# Shaping a minibinder against a bacterial cytochrome c

The target is a cytochrome c from a Deltaproteobacteria bacterium, a member of a family of heme proteins that carry electrons.

Target sequence: MASRRRVAPALAAPLALLAACGSGAAGPGTGSGTDVARGKGIYETRCAPCHGIGGGGDGPAAAAIEPKPRNFRDPAFWNGRTREQLRLAVEQGEPGTLMAPFEGTLSPAEIDDVVSYLQSFRPAAS

The starting binder has 87 residues and three helices: QSFRDAVRRLARGLEKFDHATQMRRLQILQQGFIDNIQELERKAEALKKKKRRSKADEEEEAKLRRFAQGNKEQLQQLQELEAKLNQ

In silico complex, binder last:
Amino acid sequence: MASRRRVAPALAAPLALLAACGSGAAGPGTGSGTDVARGKGIYETRCAPCHGIGGGGDGPAAAAIEPKPRNFRDPAFWNGRTREQLRLAVEQGEPGTLMAPFEGTLSPAEIDDVVSYLQSFRPAAS
Amino acid sequence: QSFRDAVRRLARGLEKFDHATQMRRLQILQQGFIDNIQELERKAEALKKKKRRSKADEEEEAKLRRFAQGNKEQLQQLQELEAKLNQ
Repeated sequence: MASRRRVAPALAAPLALLAACGSGAAGPGTGSGTDVARGKGIYETRCAPCHGIGGGGDGPAAAAIEPKPRNFRDPAFWNGRTREQLRLAVEQGEPGTLMAPFEGTLSPAEIDDVVSYLQSFRPAAS
Repeated sequence: QSFRDAVRRLARGLEKFDHATQMRRLQILQQGFIDNIQELERKAEALKKKKRRSKADEEEEAKLRRFAQGNKEQLQQLQELEAKLNQ
């Protein structure tokens, strides 16, 4: 068999070398104790069934829920809301809603990670 | 009682959907509470089995079991709704 087809894919896929662009920056999870990638994993497992994978308040369970899950893509959600208020809502839930409290289930560091990930849904301020 | 009011609103919000959709949406919501209970009980059991338990460990175990009990009570209300929809 000609050797033309197998060599390039194996050499061209050293994903570790492209990670060098990120590894030299001491990634977000090294100096701060905030791990946005872990926050994303927790969000997709625990929050997205109601809030939606894209943060739109439109998860599979959302259509029957009143009040509707918060839409993190809505600029109004972010107006005046502090990081501490977000942490509290995740810890304690929202009284009078179906949103369960996560205190004890998620560690304080895991809650911080989720809250950091929620920032990725925030509309650009410009 | 405010969670029970939210369950009543859920029951009304489900009325427009067919039975299979109602069950799927209830199961998604129930699973969130089931997952919380599992994790809270796992952590509480780990503290109970700790060989050198501090007073803080005992207090944390008790807190986690209170949180698990709260989740169980909320899950039970969703399960009661599910049972009504299956009648």

The site consists mostly of loops, spanning target Pro60 to Pro67 and Pro95 to Ser107, with helical residues such as target Arg46 and Pro49 alongside. All structures and binding outcomes here come from computation, not measurement.

Each variant is built on the best design so far, the template, and compared with it. Residues belong to the binder unless marked as the target's.

## 1. Arg9Lys/Ile28Leu/Leu40Tyr

Arg9 hydrogen-bonds to the backbone of target Glu66 and Gly96, Ile28 rests on target Pro49, Pro60 and Ala61, and Leu40 covers target Gly104. How do two conservative swaps and a larger ring fare?

The calculation strongly disfavors them and cannot place the binder reliably. Lysine lacks arginine's forked donor group and tyrosine may crowd the loop, but the causes cannot be separated.

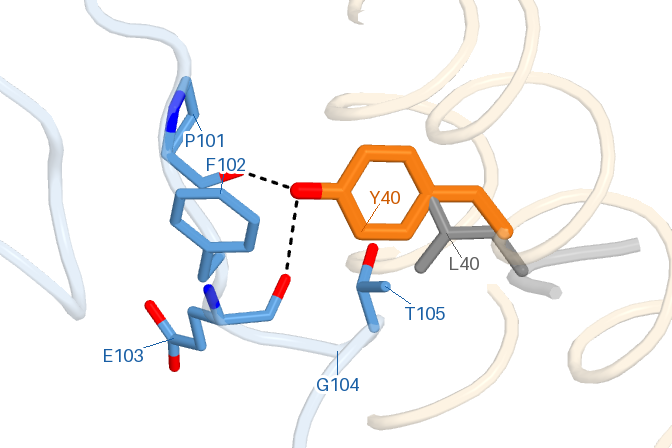
Leu40Tyr is shown near target Pro101 to Thr105, with the old side chain gray, the new one orange and target residues blue. The close-ups each come from a single predicted structure, whose polar contacts are dashed; a bond that most other predictions lack is treated as absent in the text.

## 2. Gly13Phe/Asn36Ser

Gly13 grazes target Ala64, while Asn36 hydrogen-bonds to target Arg46 and meets target Phe102 and Thr105. What follows from enlarging one and shortening the other?

This variant is far inferior by the score, and its placement is uncertain. Serine may fall short of asparagine's partners, or the ring may not fit.

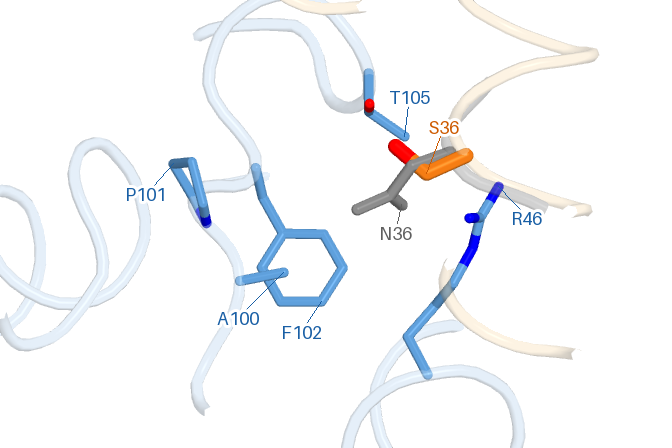
Asn36Ser is laid onto the earlier pose, near target Arg46, Phe102 and Thr105.

## 3. Leu14Lys/Phe33Leu/Leu40Val

Leu14, Phe33 and Leu40 lie against target Ala64, Ala100 and Gly104, respectively. Can a charge and two smaller side chains take their places?

The change is predicted to be severely damaging, and no dependable binding arrangement emerges. Lost nonpolar cover at position 14 or 40 is a possible cause.

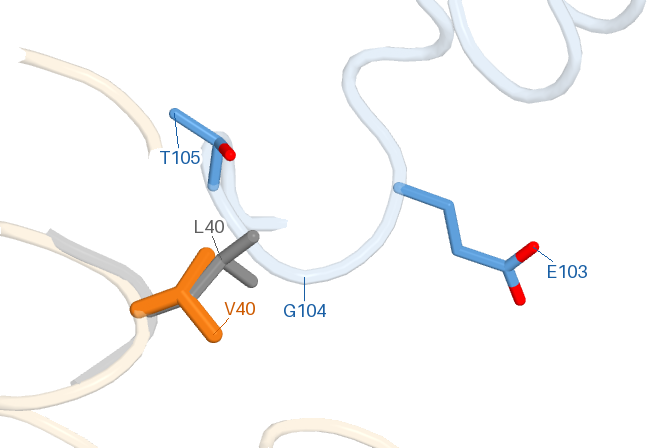
Leu40Val is laid onto the earlier pose, beside target Glu103, Gly104 and Thr105.

## 4. Arg9Asn/Asn36Arg/Gln74Phe

Arg9 and Asn36 supply hydrogen bonds, whereas Gln74 only brushes target Pro101. What if the first two trade identities and the third becomes aromatic?

The modelled interface deteriorates sharply. Arg36 bonds to the backbone of target Ala100 and Pro101, and Phe74 meets target Ala100. However, the bond to target Arg46 disappears, and Asn9, probably too short, makes neither of arginine's backbone bonds. New contacts need not repay lost ones.

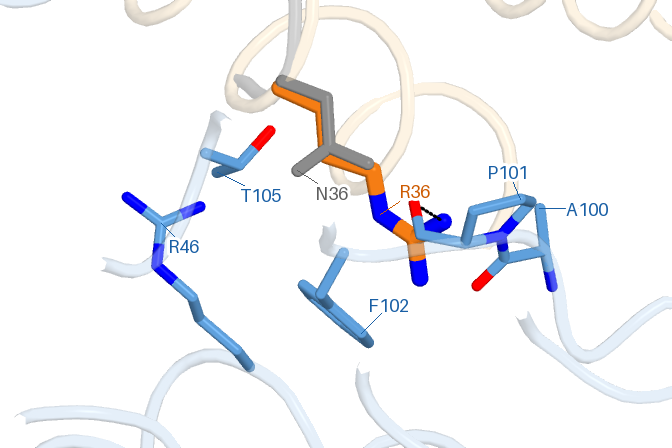
Asn36Arg is shown near target Arg46, Ala100 and Pro101, with the old binder laid onto the new pose.

## 5. Phe67Leu/Gly70Lys

In helix 3, Phe67 leans on target Glu103 and Gly104, and Gly70 has no lasting target contact. How does the binder respond to leucine and lysine here?

It is expected to be a stronger binder and becomes the template. Leu67 retains target Glu103, while Lys70 finds no steady partner. Elsewhere, Lys63 gains a salt bridge with target Glu103, and Asn36 a hydrogen bond to target Thr105. The smaller side chain may let the helix settle, or replacing glycine may stiffen it.

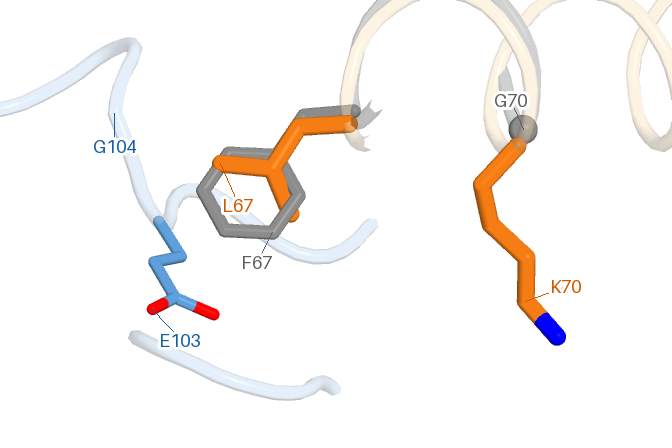
Phe67Leu and Gly70Lys are shown with target Glu103 and Gly104.

## 6. Phe3Gln/Ile28Phe

Phe3 sits against target Leu98, and Ile28 against the patch around target Pro60. What happens when one position loses a ring and the other acquires one?

The variant is heavily disfavored by the calculation. Gln3 only skims target Thr97 and Leu98, and Phe28 holds target Pro60 alone. Nonpolar contact thins at both places, so either could be responsible.

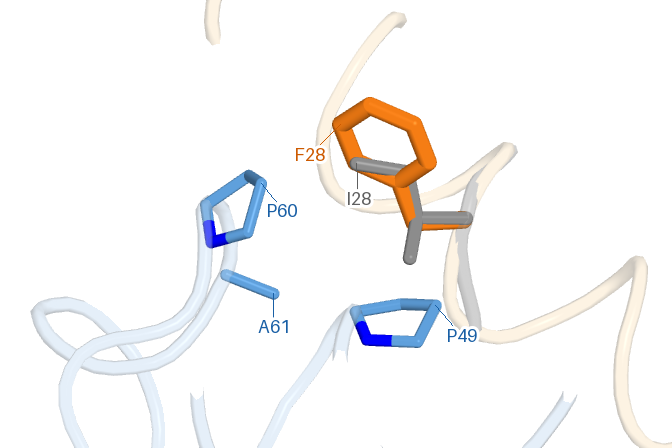
Ile28Phe is shown beside target Pro49, Pro60 and Ala61.

## 7. Arg25Ile/Gln74Arg

Arg25 hydrogen-bonds to the backbone of target Pro60, and Gln74 lies just within reach of target Pro101. Does it matter where the arginine sits?

The modelled interface improves, and both swaps enter the template. Ile25 gives up the bond but nestles against target Ala61 and Ala64, while Arg74 lightly touches target Met99 and Pro101. A branched hydrocarbon plausibly suits those alanine methyl groups, although neither swap is tested alone.

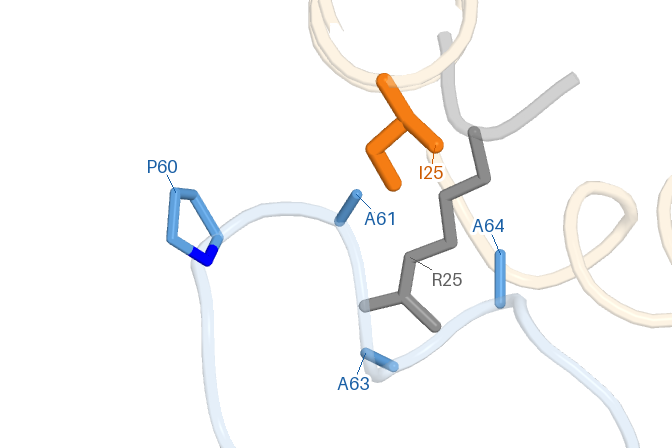
Arg25Ile is shown with target Pro60, Ala61, Ala63 and Ala64.

## 8. Ser2Met/Phe17Gln/Asn71His

Ser2 and Asn71 brush target Gly96 and Pro101, respectively, while Phe17 covers target Ala63 and Ala64. Where does this trio lead?

The score is essentially level, so the template stays. Met2 settles on target Pro95 and Gly96, and His71 on target Pro101. Gln17 keeps only faint contact with target Ala63, and Asn36 loses its bond to target Thr105. Gains and losses may cancel.

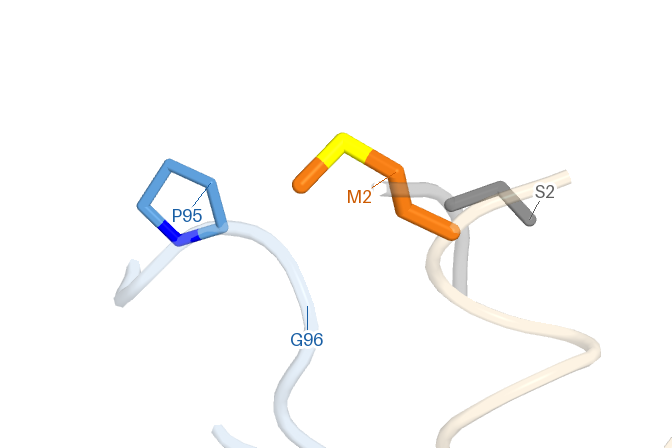
Ser2Met is shown beside target Pro95 and Gly96.

## 9. Ser2Gln/Phe3Leu/Ile25His

Ser2 is near target Gly96, Phe3 contacts target Leu98, and Ile25 spans target Ala61 and Ala64. How do glutamine, leucine and histidine compare?

Together they are inferior by the score. Gln2 bonds to the backbone of target Gly96, but Leu3 scarcely reaches target Leu98, His25 loses target Ala64, and Asn36 again loses its bond to target Thr105. The new bond apparently cannot offset these losses.

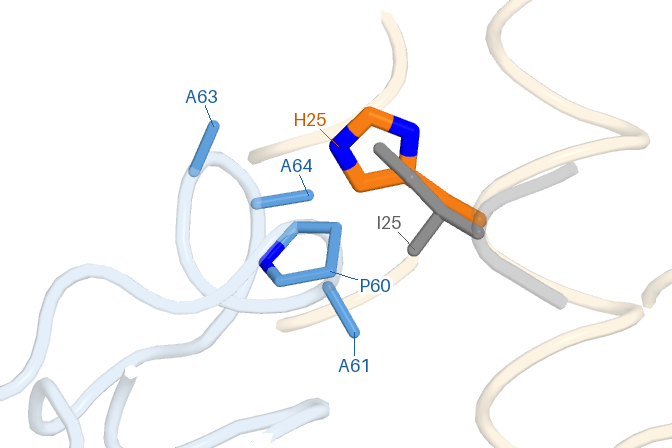
Ile25His is shown near target Pro60, Ala61, Ala63 and Ala64.

## 10. Phe33Glu/Arg52Lys/Asn71His

Phe33 rests on target Ala100, Arg52 lies in a loop without steady target contact, and Asn71 grazes target Pro101. What does histidine do in this company?

The combination is predicted to be advantageous and becomes the template. His71 both leans on target Pro101 and hydrogen-bonds to its backbone. Glu33 hardly meets target Ala100, and Lys52 remains unengaged.

Asn36, Lys63 and Leu64 gain contact with target Phe102, Glu103 and Gly104, respectively. Meanwhile Ile28 leaves target Pro49, and Asn36 gives up bonds to target Arg46 and Pro101. A closer fit along this loop may explain the gain, but histidine cannot take sole credit, since it also appears in the level variant 8.

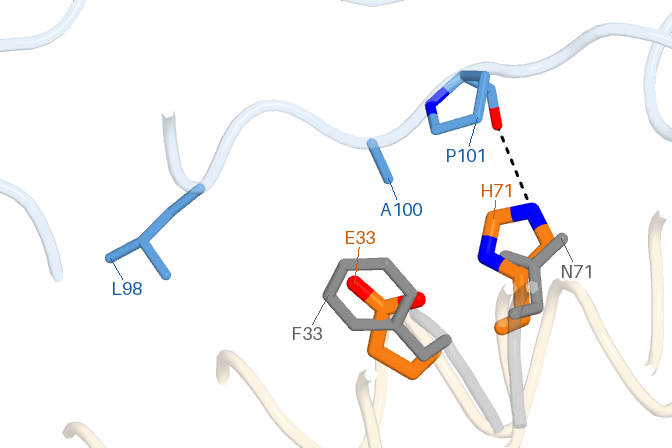
Phe33Glu and Asn71His are shown with target Leu98, Ala100 and Pro101.

## 11. Ser2Asp/Lys43Ala/Ala46Met

Lys43 hydrogen-bonds to the backbone of target Gly104 and Thr105. Ser2 skims target Gly96, and Ala46 has no regular partner. What comes of changing all three?

A weaker binder is expected, and the template stands. None of the new residues holds the target steadily, although Glu39 gains a salt bridge with target Arg46. The likeliest cost is losing lysine's amine, a good donor for backbone carbonyls.

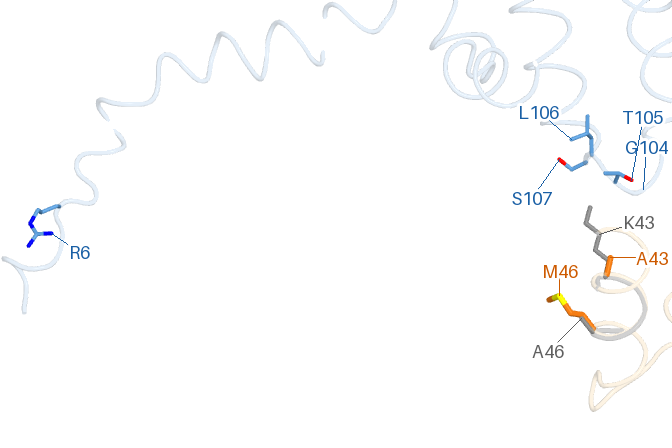
Lys43Ala and Ala46Met are shown with target Gly104 to Ser107.

## 12. Ser2Arg/Ala46Leu

With Lys43 in place, what do larger residues bring to Ser2, near target Gly96, and to the unengaged Ala46?

They are predicted to be tolerated, without displacing the template. Arg2 lies along target Pro95 and Gly96, and Leu46 makes no lasting contact. Extra contact at this edge seems to count for little.

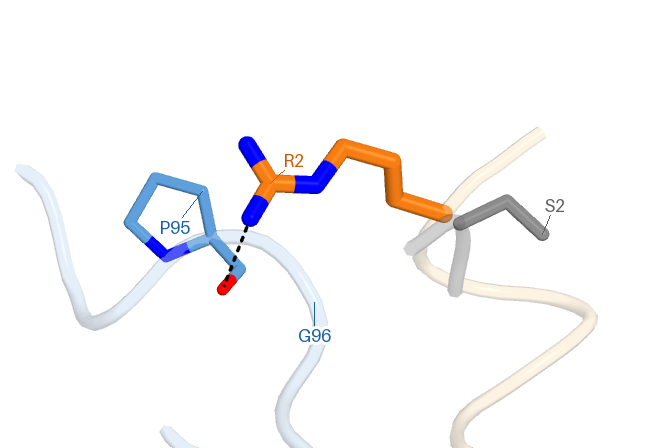
Ser2Arg is shown beside target Pro95 and Gly96.

## 13. Arg24His/Arg53Lys

Arg24 just reaches target Pro60, and the loop residue Arg53 has no steady partner. Does either need to be arginine?

The calculation shows no real preference, and the template remains. His24 is equally marginal and Lys53 equally detached, suggesting that these positions contribute little.

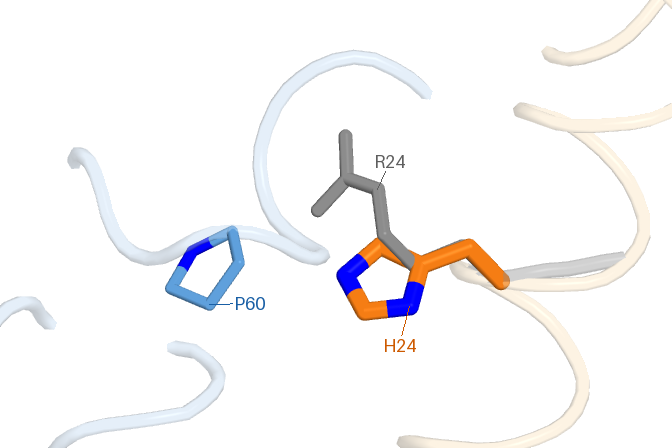
Arg24His is shown near target Pro60, with the old binder laid onto the new pose.

## 14. Ile28Phe/His71Asn

Ile28 now contacts target Pro60 and Ala61, and His71 holds target Pro101. How does a ring at 28 combine with the original asparagine at 71?

The modelled interface deteriorates greatly. Phe28 loses target Ala61, Asn71 disengages, and Asn36 switches its bond from target Thr105 to Arg46. Lys16 gains a bond to the backbone of target Ala63, apparently too little to compensate for weakening two separate patches.

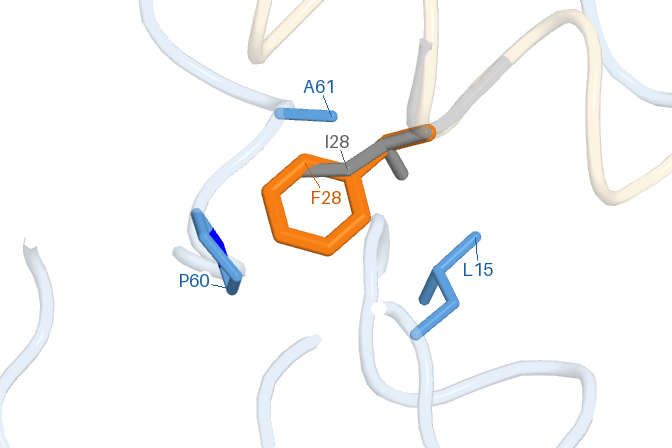
Ile28Phe is shown near target Pro60 and Ala61, with the old binder laid onto the new pose.

## 15. Arg9Leu/Ile28Phe

Arg9 bridges target Glu66 and Gly96, and Ile28 lies on target Pro60 and Ala61. Can leucine and phenylalanine serve instead?

The pair is disfavored by the calculation. Leu9, with no side-chain donor, only brushes target Ala64 and Glu66. Phe28 meets target Pro49 and Pro60, but both it and Leu29 lose target Ala61. Lost backbone bonds probably contribute, even though Lys16 again bonds to target Ala63.

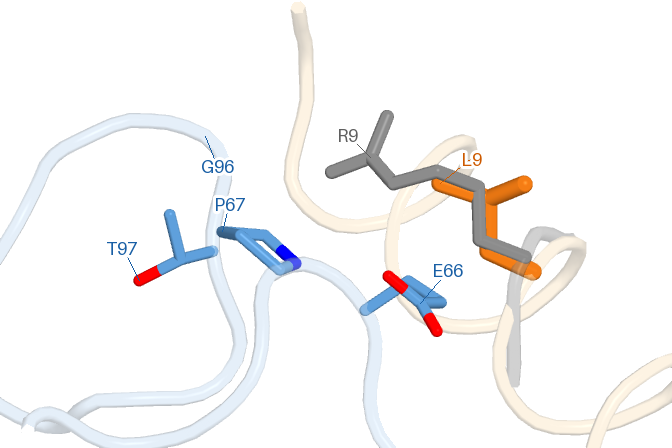
Arg9Leu is shown with target Glu66, Pro67, Gly96 and Thr97.

## 16. Lys16Ser/Ile28Phe

In the template, Lys16 only grazes target Ala63. What happens when this peripheral residue changes along with Ile28, the partner of target Pro60 and Ala61?

The result is predicted to be damaging. Ser16 detaches, Phe28 merely skims target Pro49 and Ala61, and Ile25 loses target Ala64. Every variant carrying Phe28 falls behind, suggesting that the ring fits this patch poorly, though it is never tested alone.

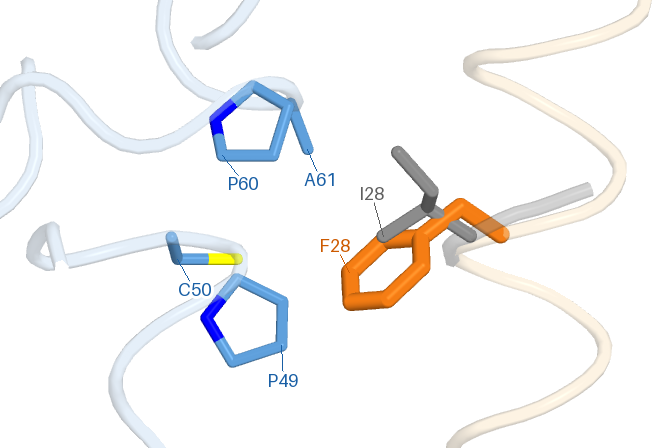
Ile28Phe is shown with target Pro49, Cys50, Pro60 and Ala61.

## 17. Gln1Leu/Leu10Phe

Gln1 hovers by target Pro95 and Gly96, and Leu10 contacts target Ala64 and Leu98. Is there room for more hydrophobic bulk?

The swaps are predicted to be tolerated but bring no advantage, so the template stays. Phe10 adds target Ile65, Leu1 makes a backbone-to-backbone bond with target Gly96, and Lys16 bonds to target Ala63. Leu29 loses target Ala61, perhaps offsetting those gains.

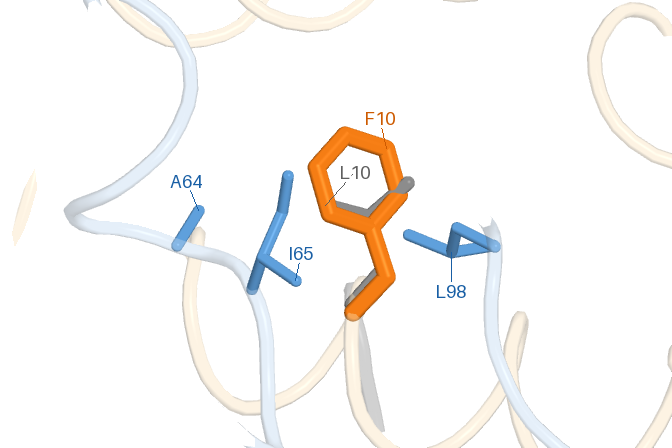
Leu10Phe is shown among target Ala64, Ile65 and Leu98.

## 18. Arg9Tyr/Gly13Ala

Can tyrosine take over Arg9's bonds to target Glu66 and Gly96, while Gly13, close to target Ala64, acquires a methyl group?

This variant is inferior by the score. Ala13 does meet target Ala64, but Tyr9 makes neither bond and Leu29 loses target Ala61. As with the other replacements at position 9, arginine's reach and branching donor group seem hard to imitate.

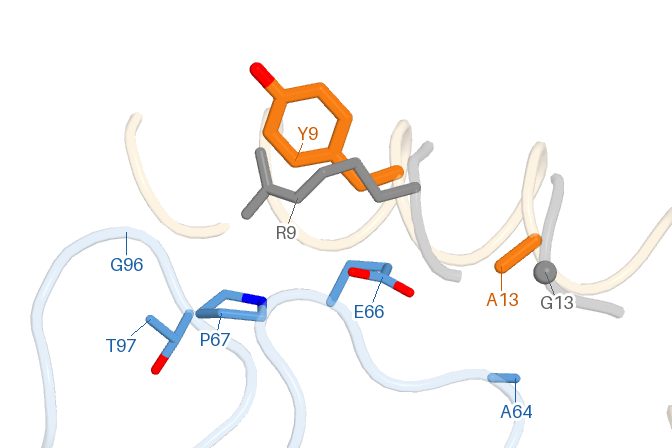
Arg9Tyr and Gly13Ala are shown with target Ala64, Glu66 and Gly96.

## 19. Gln1Val/Leu14Phe/Leu67Val

Gln1 brushes target Pro95 and Gly96, Leu14 contacts target Ala64, and Leu67 contacts target Glu103. What does resizing them do?

The variant is expected to be a weaker binder and is set aside. Val1 remains marginal and Phe14 keeps target Ala64, but Val67 scarcely reaches target Glu103. Ile25 and Leu29 lose target Ala64 and Ala61, respectively. Valine may be too short, or the ring may push helix 2 away.

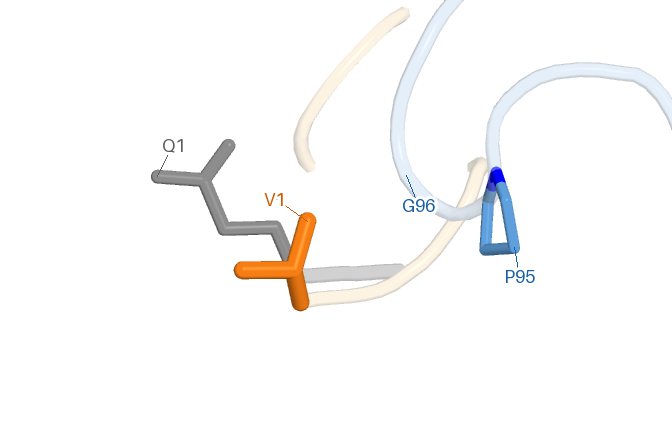
Gln1Val is shown beside target Pro95 and Gly96.

## The resulting design

The best design is variant 10, carrying Arg25Ile/Phe33Glu/Arg52Lys/Phe67Leu/Gly70Lys/Asn71His/Gln74Arg. It is far superior to the start by the score, and its interface is predicted with confidence.

Final sequence: QSFRDAVRRLARGLEKFDHATQMRILQILQQGEIDNIQELERKAEALKKKKKRSKADEEEEAKLRRLAQKHKERLQQLQELEAKLNQ

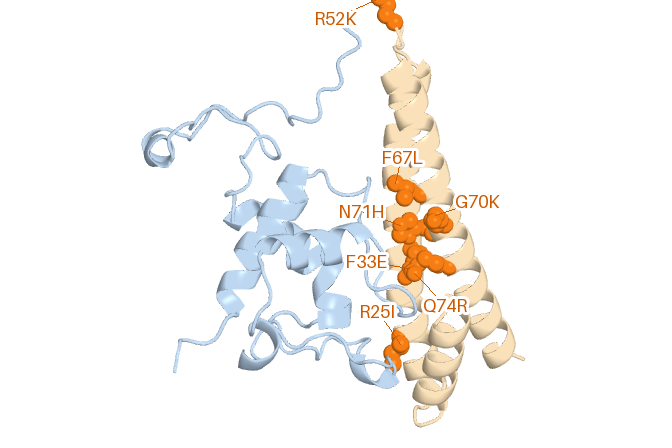
The final complex has the target in pale blue, the binder in pale orange and side chains that differ from the start as orange spheres.

## What this target wants

The predictions favor nonpolar cover on two patches. Phe3, Ala6 and Leu10 meet target Leu98, where a large residue at position 3 seems useful. Leu10, Leu14, Phe17, Ile25, Ile28 and Leu29 cover target Pro60, Ala61, Ala63 and Ala64, with isoleucine preferred at 25 and 28.

They also favor donors that reach exposed loop backbone: Arg9 for target Glu66 and Gly96, Lys43 for target Gly104 and Thr105, and His71 for target Pro101. In the final model, Arg74 likewise bonds to the backbone of target Leu98. Along the same loop, Asn36 bonds to target Thr105, Lys63 pairs with target Glu103, and leucines at 40, 64 and 67 rest on target Glu103 and Gly104.

Positions 1, 2, 24, 46 and 53 appear permissive. The calculations argue against replacing Arg9, Asn36 or Lys43, putting a ring at 28, shrinking Phe3 or Leu67, and changing the size of Leu40. Because every variant combines swaps, each of these preferences remains an inference.